# A nanobody at the surface of the toxin HicA

The target was HicA, the toxin of a bacterial toxin–antitoxin pair. Its site consisted mostly of helices, with adjoining loops, and mixed hydrophobic and charged side chains.

Target sequence: MRDADKILEQMRREPANVRFADLYKICEAYFGTPRQRGSSHAVFKTPWPGDPRINIQADKGKAKAYQVRQVLLALDKLERMHRER

Starting nanobody: QVQLVESGGGLVQAGDSLRLACAASGIDGHILPMGWFRQAPGKEREYIARIGWISGITYYADSVKGRYTISRDNAKNTAYLQMNSLKPEDTANYYCAAYINSLVGGEPTFSTYWGQGTQVTVSS

Computed backbone of the complex, before any changes:
């Protein structure tokens, strides 16, 4: 998944400069079809209760930086869940 | 169908090194972490090493810390376990495991897949 690797690198390096469409692609790839969706907003399910949650919003086509960082935390948690099984 | 195939096990002497590999194929989804468990006769299975596929962050059990190194090759869907300074108590069946996110009908399905195991025997 080469496109995902490039988006993930951008999210780490410049979370304030991530397109909403790119963040949406990452969330959909790892968490599936969003639970709620609008033109500038999406909410995704996670396999855990509570935080971090996956709620993303566009601001003039860009994702909000703190939500980019929250998605990175959610991806990290997703990776670590294996050891709890 | 997801398959994990381990290789690199064998019989070695104390102090020797071995390198295990775990190649994943048939993936319809995304590898999350990959890791290694071991089980010696009469003992509980021990989670000994893990690497995050996205992050590259590693975890090691205290029993192997400093002696074992896990690494990944994302292009080959393969994890490696370098085992140095082997001891007789490292004798075990070593199993690779991968936590994989697959989409079914637009919904993620998170499953753990296991290899068949590869035997490592360390003689004194």
């Amino acid at each position: 998944m080469r496109d995902a690797d490039k988006i993930l690198e951008q999210m780490r390096r410049e979370p304030a400069n991530v397109r909403f469409a790119d963040l949406y692609k990452i969330c959909e790839a790892y968490f599936g079809t969003p639970r709620q969706r609008g033109s500038s907003h999406a909410v995704f399910k996670t396999p855990w209760p509570g935080d971090p949650r996956i709620n993303i919003q566009a601001d003039k086509g860009k994702a909000k930086a703190y939500q980019v960082r929250q998605v990175l935390l959610a991806l990290d948690k997703l990776e670590r869940m294996h050891r709890e099984r | 169908q997801v398959q994990l195939v381990e290789s690199g096990g064998g019989l070695v002497q104390a102090g020797d090194s071995l390198r295990l590999a775990c190649a994943a194929s048939g993936i319809d989804g995304h590898i999350l972490p990959m890791g290694w468990f071991r089980q010696a006769p009469g003992k509980e299975r021990e989670y000994i090493a893990r690497i995050g596929w996205i992050s590259g962050i590693t975890y090691y059990a205290d029993s192997v810390k400093g002696r074992y190194t896990i690494s990944r090759d994302n292009a080959k869907n393969t994890a490696y376990l370098q085992m140095n300074s082997l001891k007789p108590e490292d004798t075990a069946n070593y199993y690779c495991a991968a936590y994989i996110n697959s989409l079914v009908g637009g919904e993620p399905t998170f499953s753990t897949y296991w290899g068949q195991g590869t035997q490592v025997t360390v003689s004194s």

Both chains are numbered sequentially, without an antibody numbering scheme. All structures were modelled, and every verdict on binding was a prediction from those models, not a measurement. Each round was compared with the baseline, the best design up to that point.

## The three CDR loops

The starting nanobody had no reliable pose, so its residues had no assignable contacts. Round 1 put glutamine in place of Asn101 in CDR3. The replacement was expected to leave binding about as it was, and was not kept. The longer amide left the pose uncertain.

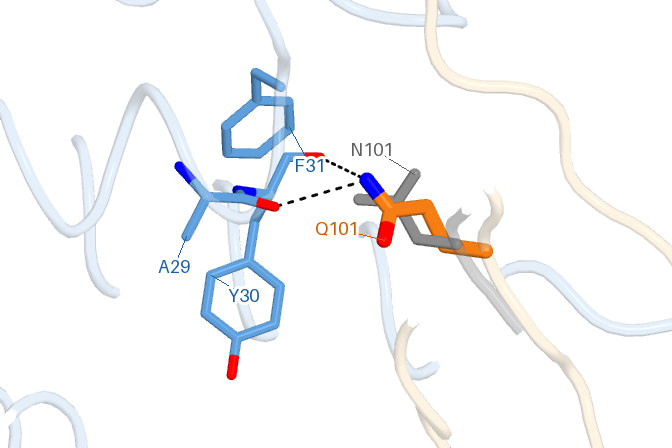
Glutamine in place of Asn101 with target Ala29, Tyr30 and Phe31; close-ups show old side chains gray, new ones orange and target residues blue. These views use one predicted model apiece and draw its polar contacts as dashes; the text counts only contacts that most of the models share.

Round 2 put phenylalanine in place of Tyr99, also in CDR3. As far as predicted binding went, this was roughly neutral, and tyrosine stayed. Removing the hydroxyl did not settle the pose.

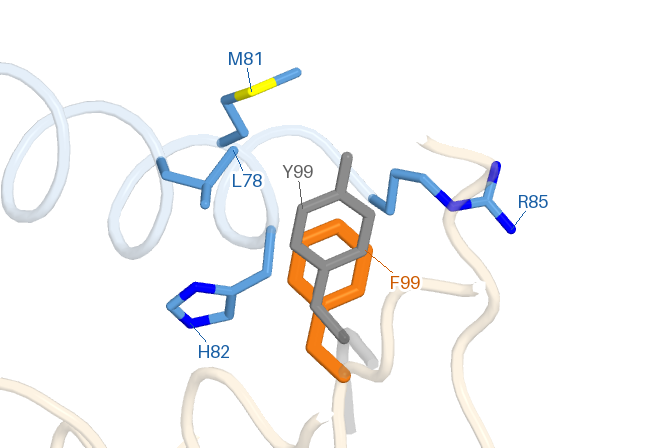
Phenylalanine in place of Tyr99, with target Leu78, Met81, His82 and Arg85.

Round 3 combined arginine in place of Ile54 in CDR2 with glycine in place of Leu103 and valine in place of Phe110 in CDR3. The modelled association deteriorated, and the set was dropped. All three removed hydrophobic surface, but with no dependable pose and no separate tests, none could be blamed individually.

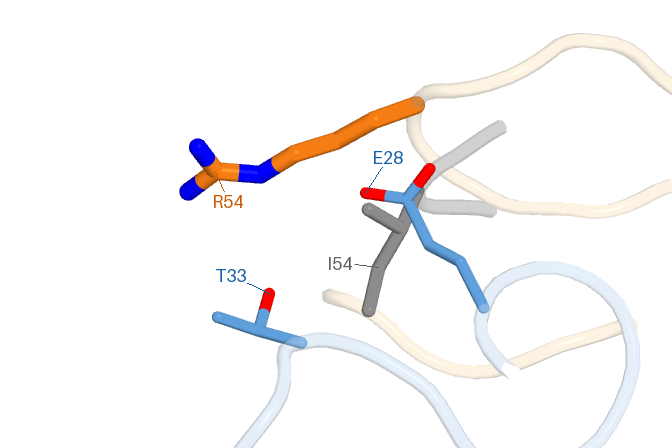
Arginine in place of Ile54, with target Glu28 and Thr33, the old binder laid onto the new pose.

Round 4 put isoleucine in place of Leu32 in CDR1. The predicted effect on binding was favorable, and this became the baseline. A credible pose emerged, with Ile32 against the target's Tyr30, Leu78 and Glu79. Since the two residues are isomers, the gain probably came from shape, with branching nearer the backbone suiting this patch.

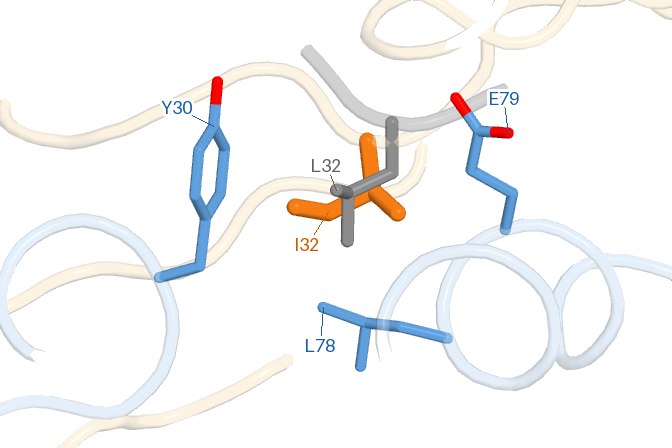
Isoleucine in place of Leu32, with target Tyr30, Leu78 and Glu79.

## Backbone contacts and aromatic rings

Round 5 put leucine in place of CDR3's Gly106, whose backbone made hydrogen bonds to the target's Thr33. The complex was predicted to form less readily, and glycine stayed. The pose became unreliable, perhaps because a side chain obstructed the close approach of the two backbones.

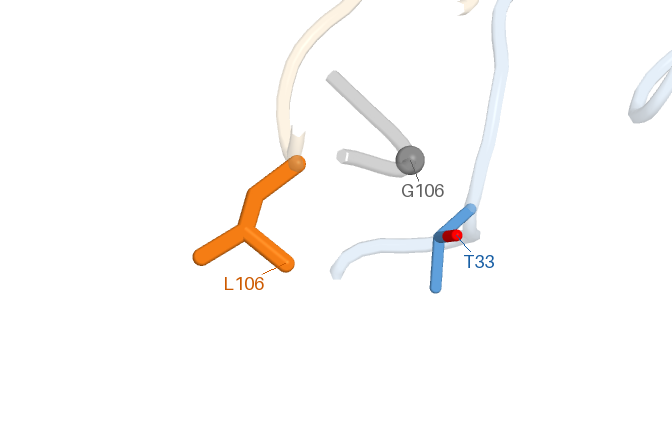
Leucine in place of Gly106, with target Thr33.

Round 6 put histidine in place of Tyr99, which lay against the target's Met81 and His82. This was expected to weaken binding and was discarded. No firm pose remained; the smaller, more polar ring may have covered the methionine poorly.

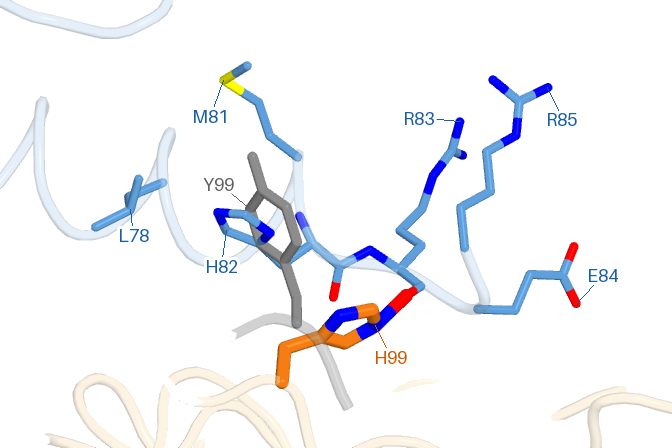
Histidine in place of Tyr99, with target Leu78 and Met81 through Arg85.

Round 7 put phenylalanine in place of Trp53 in CDR2, whose backbone was hydrogen-bonded to the target's Glu79. For predicted binding this was beneficial, and it was carried forward. The bond persisted, while the binder's Pro33 left Glu79 and Gly106 lost part of its bonding to Thr33, keeping the backbone-to-backbone link. These contacts did not explain the gain.

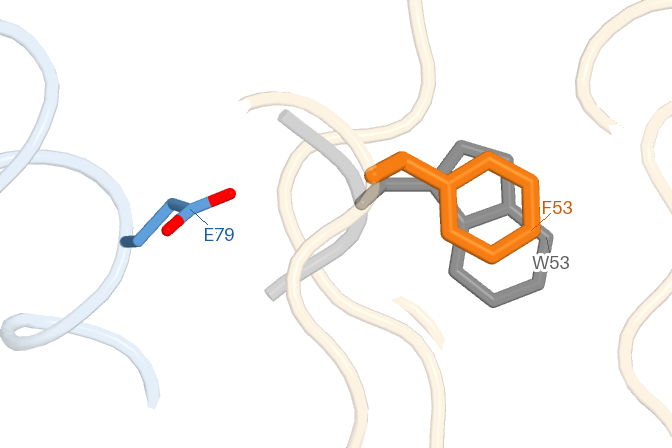
Phenylalanine in place of Trp53, with target Glu79.

Round 8 put phenylalanine in place of Gly106, still paired with the backbone of the target's Thr33. The modelled association worsened, so the baseline stood. Phe106 only grazed Thr33. The binder's Pro33, Tyr47 and Phe110 gained packing on the target's Glu79, Arg83 and Phe31 respectively, apparently too little to repay the lost hydrogen bond.

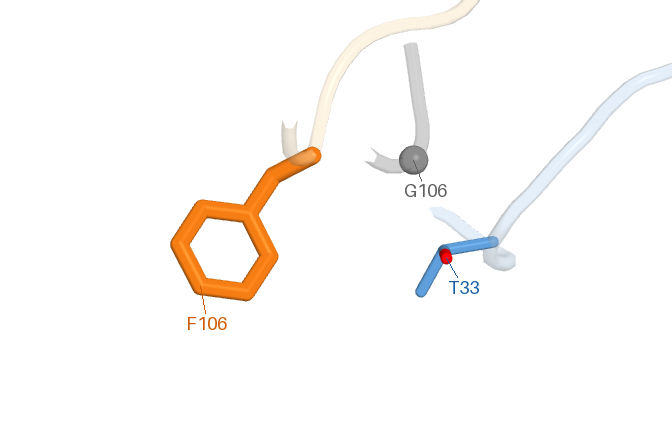
Phenylalanine in place of Gly106, with target Thr33.

Round 9 put lysine in place of the same Thr33-bonded Gly106. Its predicted effect was unfavorable, and it was dropped. Lys106 scarcely reached Thr33, while the target's Arg83 gained packing from the binder's Tyr47 but came near the like charge of its Arg50. Aliphatic, aromatic and charged replacements had all fared worse, suggesting that glycine's small size or flexibility mattered.

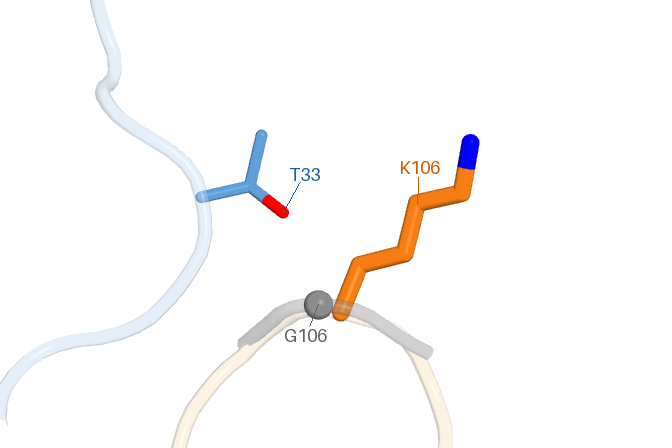
Lysine in place of Gly106, with target Thr33.

## Along the target's helices

Round 10 put threonine in place of Ile31 in CDR1, which only brushed the target's Tyr30. The complex was predicted to form far less readily, and isoleucine stayed. The pose was no longer trustworthy. So light a contact could not explain this; Ile31 may have supported the loop's shape.

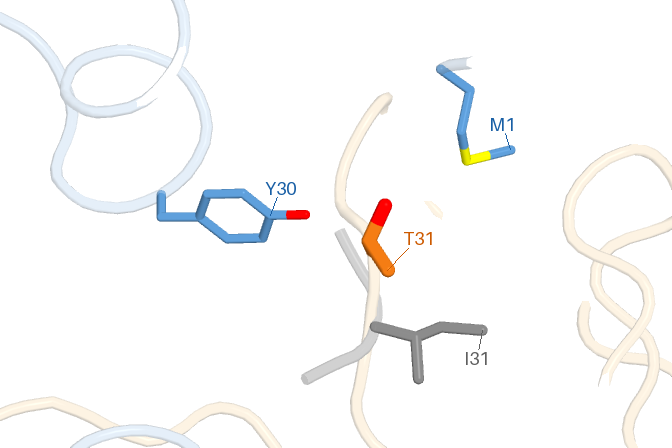
Threonine in place of Ile31, with target Met1 and Tyr30, the variant laid onto the earlier pose.

Round 11 put threonine in place of Ile32, leucine in place of Ile54 and aspartate in place of CDR3's Pro108. On the target, Ile32 had touched Tyr30, Leu78 and Glu79, and Pro108 had touched Phe31 and Gly32. Ile54 had rested on Leu8, Tyr30, Leu75 and Glu79, its backbone bonded to Arg12 and Glu79. The trio was expected to weaken binding greatly and was discarded. No reliable pose survived. Polar groups on largely hydrophobic patches were a plausible cause, though no replacement was isolated.

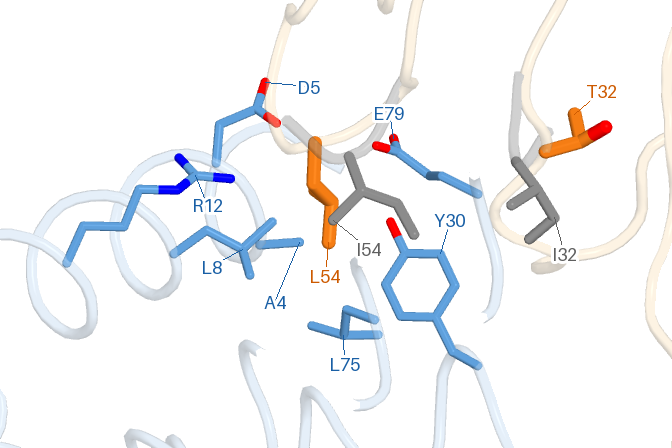
Leucine in place of Ile54 and threonine in place of Ile32, with target residues including Leu8, Tyr30, Leu75 and Glu79, the variant laid onto the earlier pose.

Round 12 put leucine in place of Phe53, whose backbone bonded to the target's Glu79. As far as predicted binding went, this was detrimental, and phenylalanine stayed. The pose became doubtful. With tryptophan also inferior, a compact aromatic ring may have braced CDR2 best.

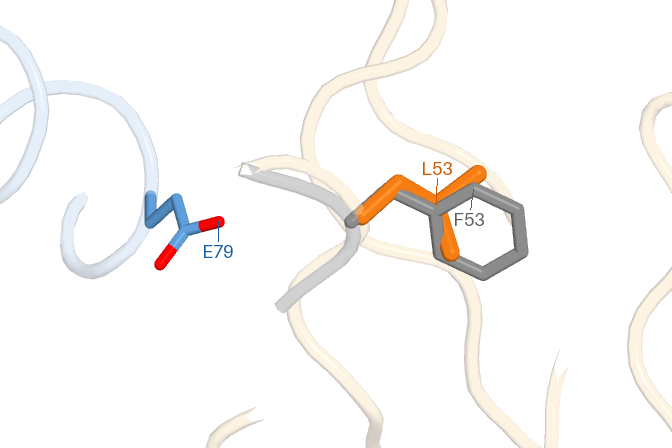
Leucine in place of Phe53, with target Glu79.

Round 13 put aspartate in place of CDR3's Thr112, which lay against the target's His82. The modelled association deteriorated sharply, and the replacement was dropped. No dependable pose remained, possibly because a carboxylate was costly to shield from water there.

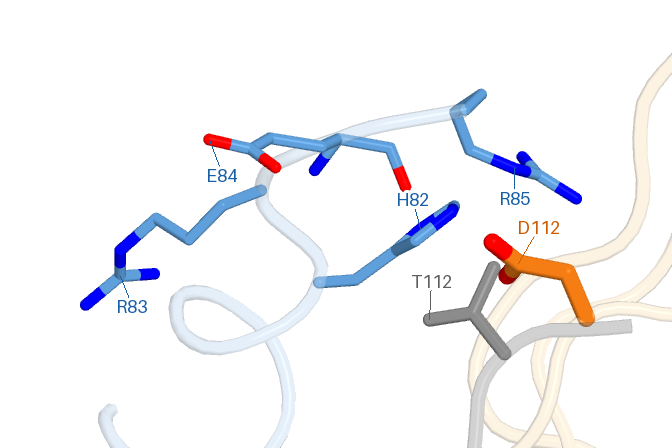
Aspartate in place of Thr112, with target His82 through Arg85.

Round 14 put tyrosine in place of CDR2's Ser55, which hydrogen-bonded to the target's Glu79 through both backbone and side chain. The predicted effect was strongly unfavorable, so serine stayed. The pose lost definition; a bulky ring probably could not reproduce serine's short reach to the carboxylate.

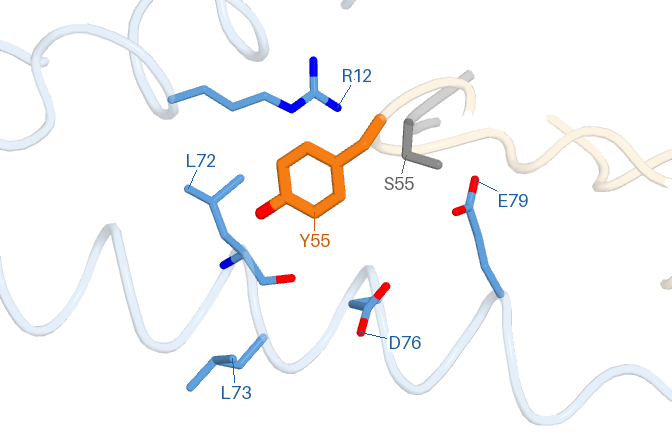
Tyrosine in place of Ser55, with target Arg12, Leu72, Leu73, Asp76 and Glu79, the variant laid onto the earlier pose.

## Around the target's Tyr30 and Asp76

Round 15 put tyrosine in place of Phe110, which sat against the target's Pro47 and Leu78. The complex was predicted to form more readily, and the replacement was kept. Tyr110 preserved that packing and added a hydrogen bond to the backbone of the target's Tyr30, the likely source of the gain. Elsewhere, the binder's Tyr59 and Arg50 approached the target's Arg83, and its Phe37 left Glu84.

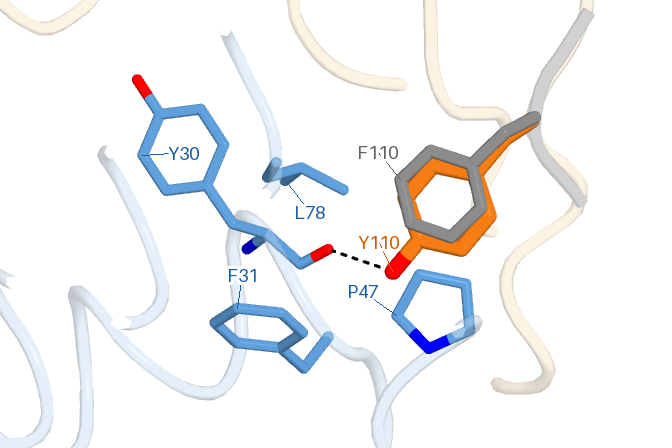
Tyrosine in place of Phe110, with target Tyr30, Phe31, Pro47 and Leu78.

Round 16 put valine in place of Asn101, which hydrogen-bonded to the backbone of the target's Ala29 and Tyr30. This was expected to improve binding and was carried forward. Val101 packed against Tyr30, while the binder's Phe37 regained Glu84 and Tyr59 left Arg83. Nonpolar contact may have been worth more than amide bonds competing with water. Glutamine had offered no gain, though in a design without a settled pose.

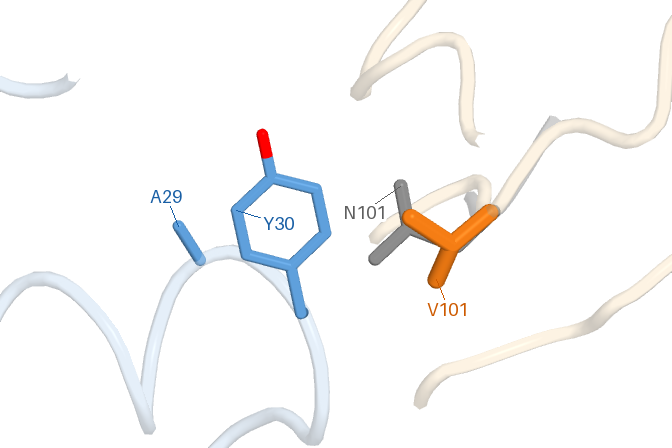
Valine in place of Asn101, with target Ala29 and Tyr30.

Round 17 put leucine in place of His30 and alanine in place of Pro33 in CDR1, together with leucine in place of Tyr99. On the target, His30 had touched Ala29 and Tyr30, Pro33 had touched Glu79 and His82, and Tyr99 had touched Met81 and His82. For predicted binding the set was beneficial, and it became the baseline.

Leu30 kept the same partners, Ala33 retained only His82, and Leu99 added Arg85. The binder's Gly35 and Tyr59 gained hydrogen bonds to the target's His82 and Arg83 respectively, and Ile32 regained Tyr30, while Phe37 left Glu84 and Leu103 left Ala29. Smaller aliphatic side chains may have allowed closer seating, but the credit could not be divided.

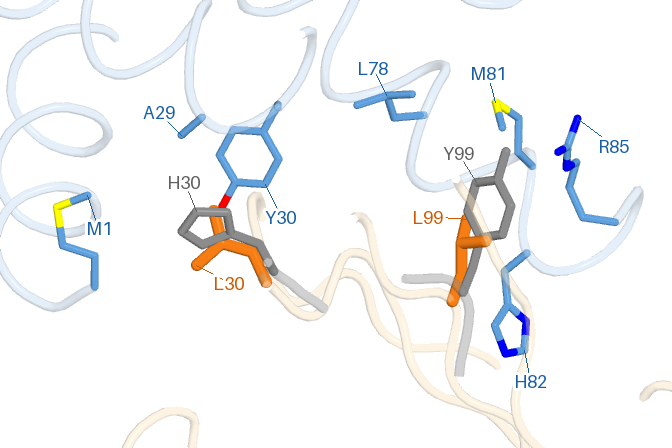
Leucine in place of both Tyr99 and His30, with target residues including Ala29, Tyr30, Met81, His82 and Arg85.

Round 18 put arginine in place of CDR2's Ile57, which lightly touched the target's Asp76. The modelled association held about level, and isoleucine stayed. Arg57 formed a salt bridge with Asp76, but the cost of displacing water may have cancelled its value.

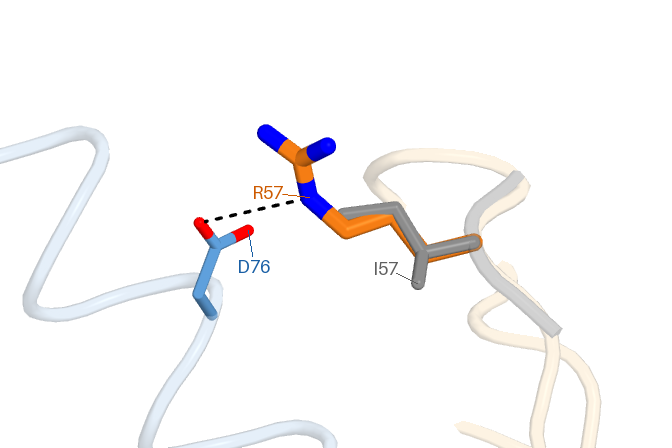
Arginine in place of Ile57, with target Asp76.

## The interface as a whole

The best design came from round 17. It carried Leu30, Ile32, Ala33, Phe53, Leu99, Val101 and Tyr110, had a confidently modelled interface, and was predicted to bind far better than the start.

Final nanobody: QVQLVESGGGLVQAGDSLRLACAASGIDGLIIAMGWFRQAPGKEREYIARIGFISGITYYADSVKGRYTISRDNAKNTAYLQMNSLKPEDTANYYCAALIVSLVGGEPTYSTYWGQGTQVTVSS

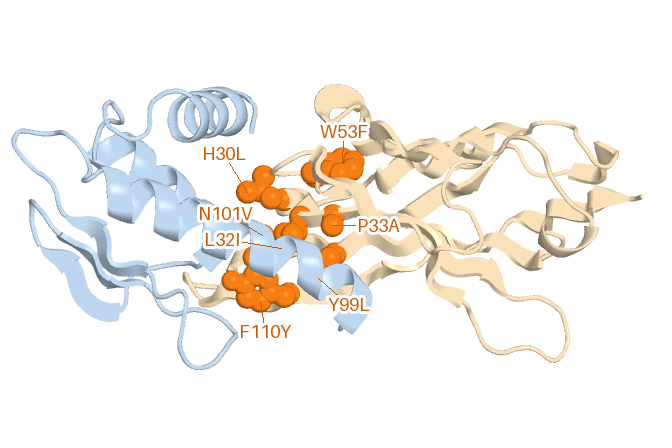
The final complex, with the target pale blue, the binder pale orange and side chains that differ from the start as orange spheres.

The predictions favored aliphatic cover for the target's Tyr30, supplied by the binder's Leu30, Ile32, Ile54 and Val101, with Ile31 retained nearby. They favored a tyrosine at binder position 110, combining packing with a bond to the target's backbone. The target's Glu79 was held by the CDR2 backbone and a small hydroxyl at binder position 55, with phenylalanine preferred at 53. Its Met81 and His82 accommodated the binder's Leu99, and its Thr33 paired best with glycine at 106.

The models disfavored larger residues at binder positions 55 and 106, threonine at 31, histidine at 99 and aspartate at 112, while a salt bridge to the target's Asp76 brought no clear gain.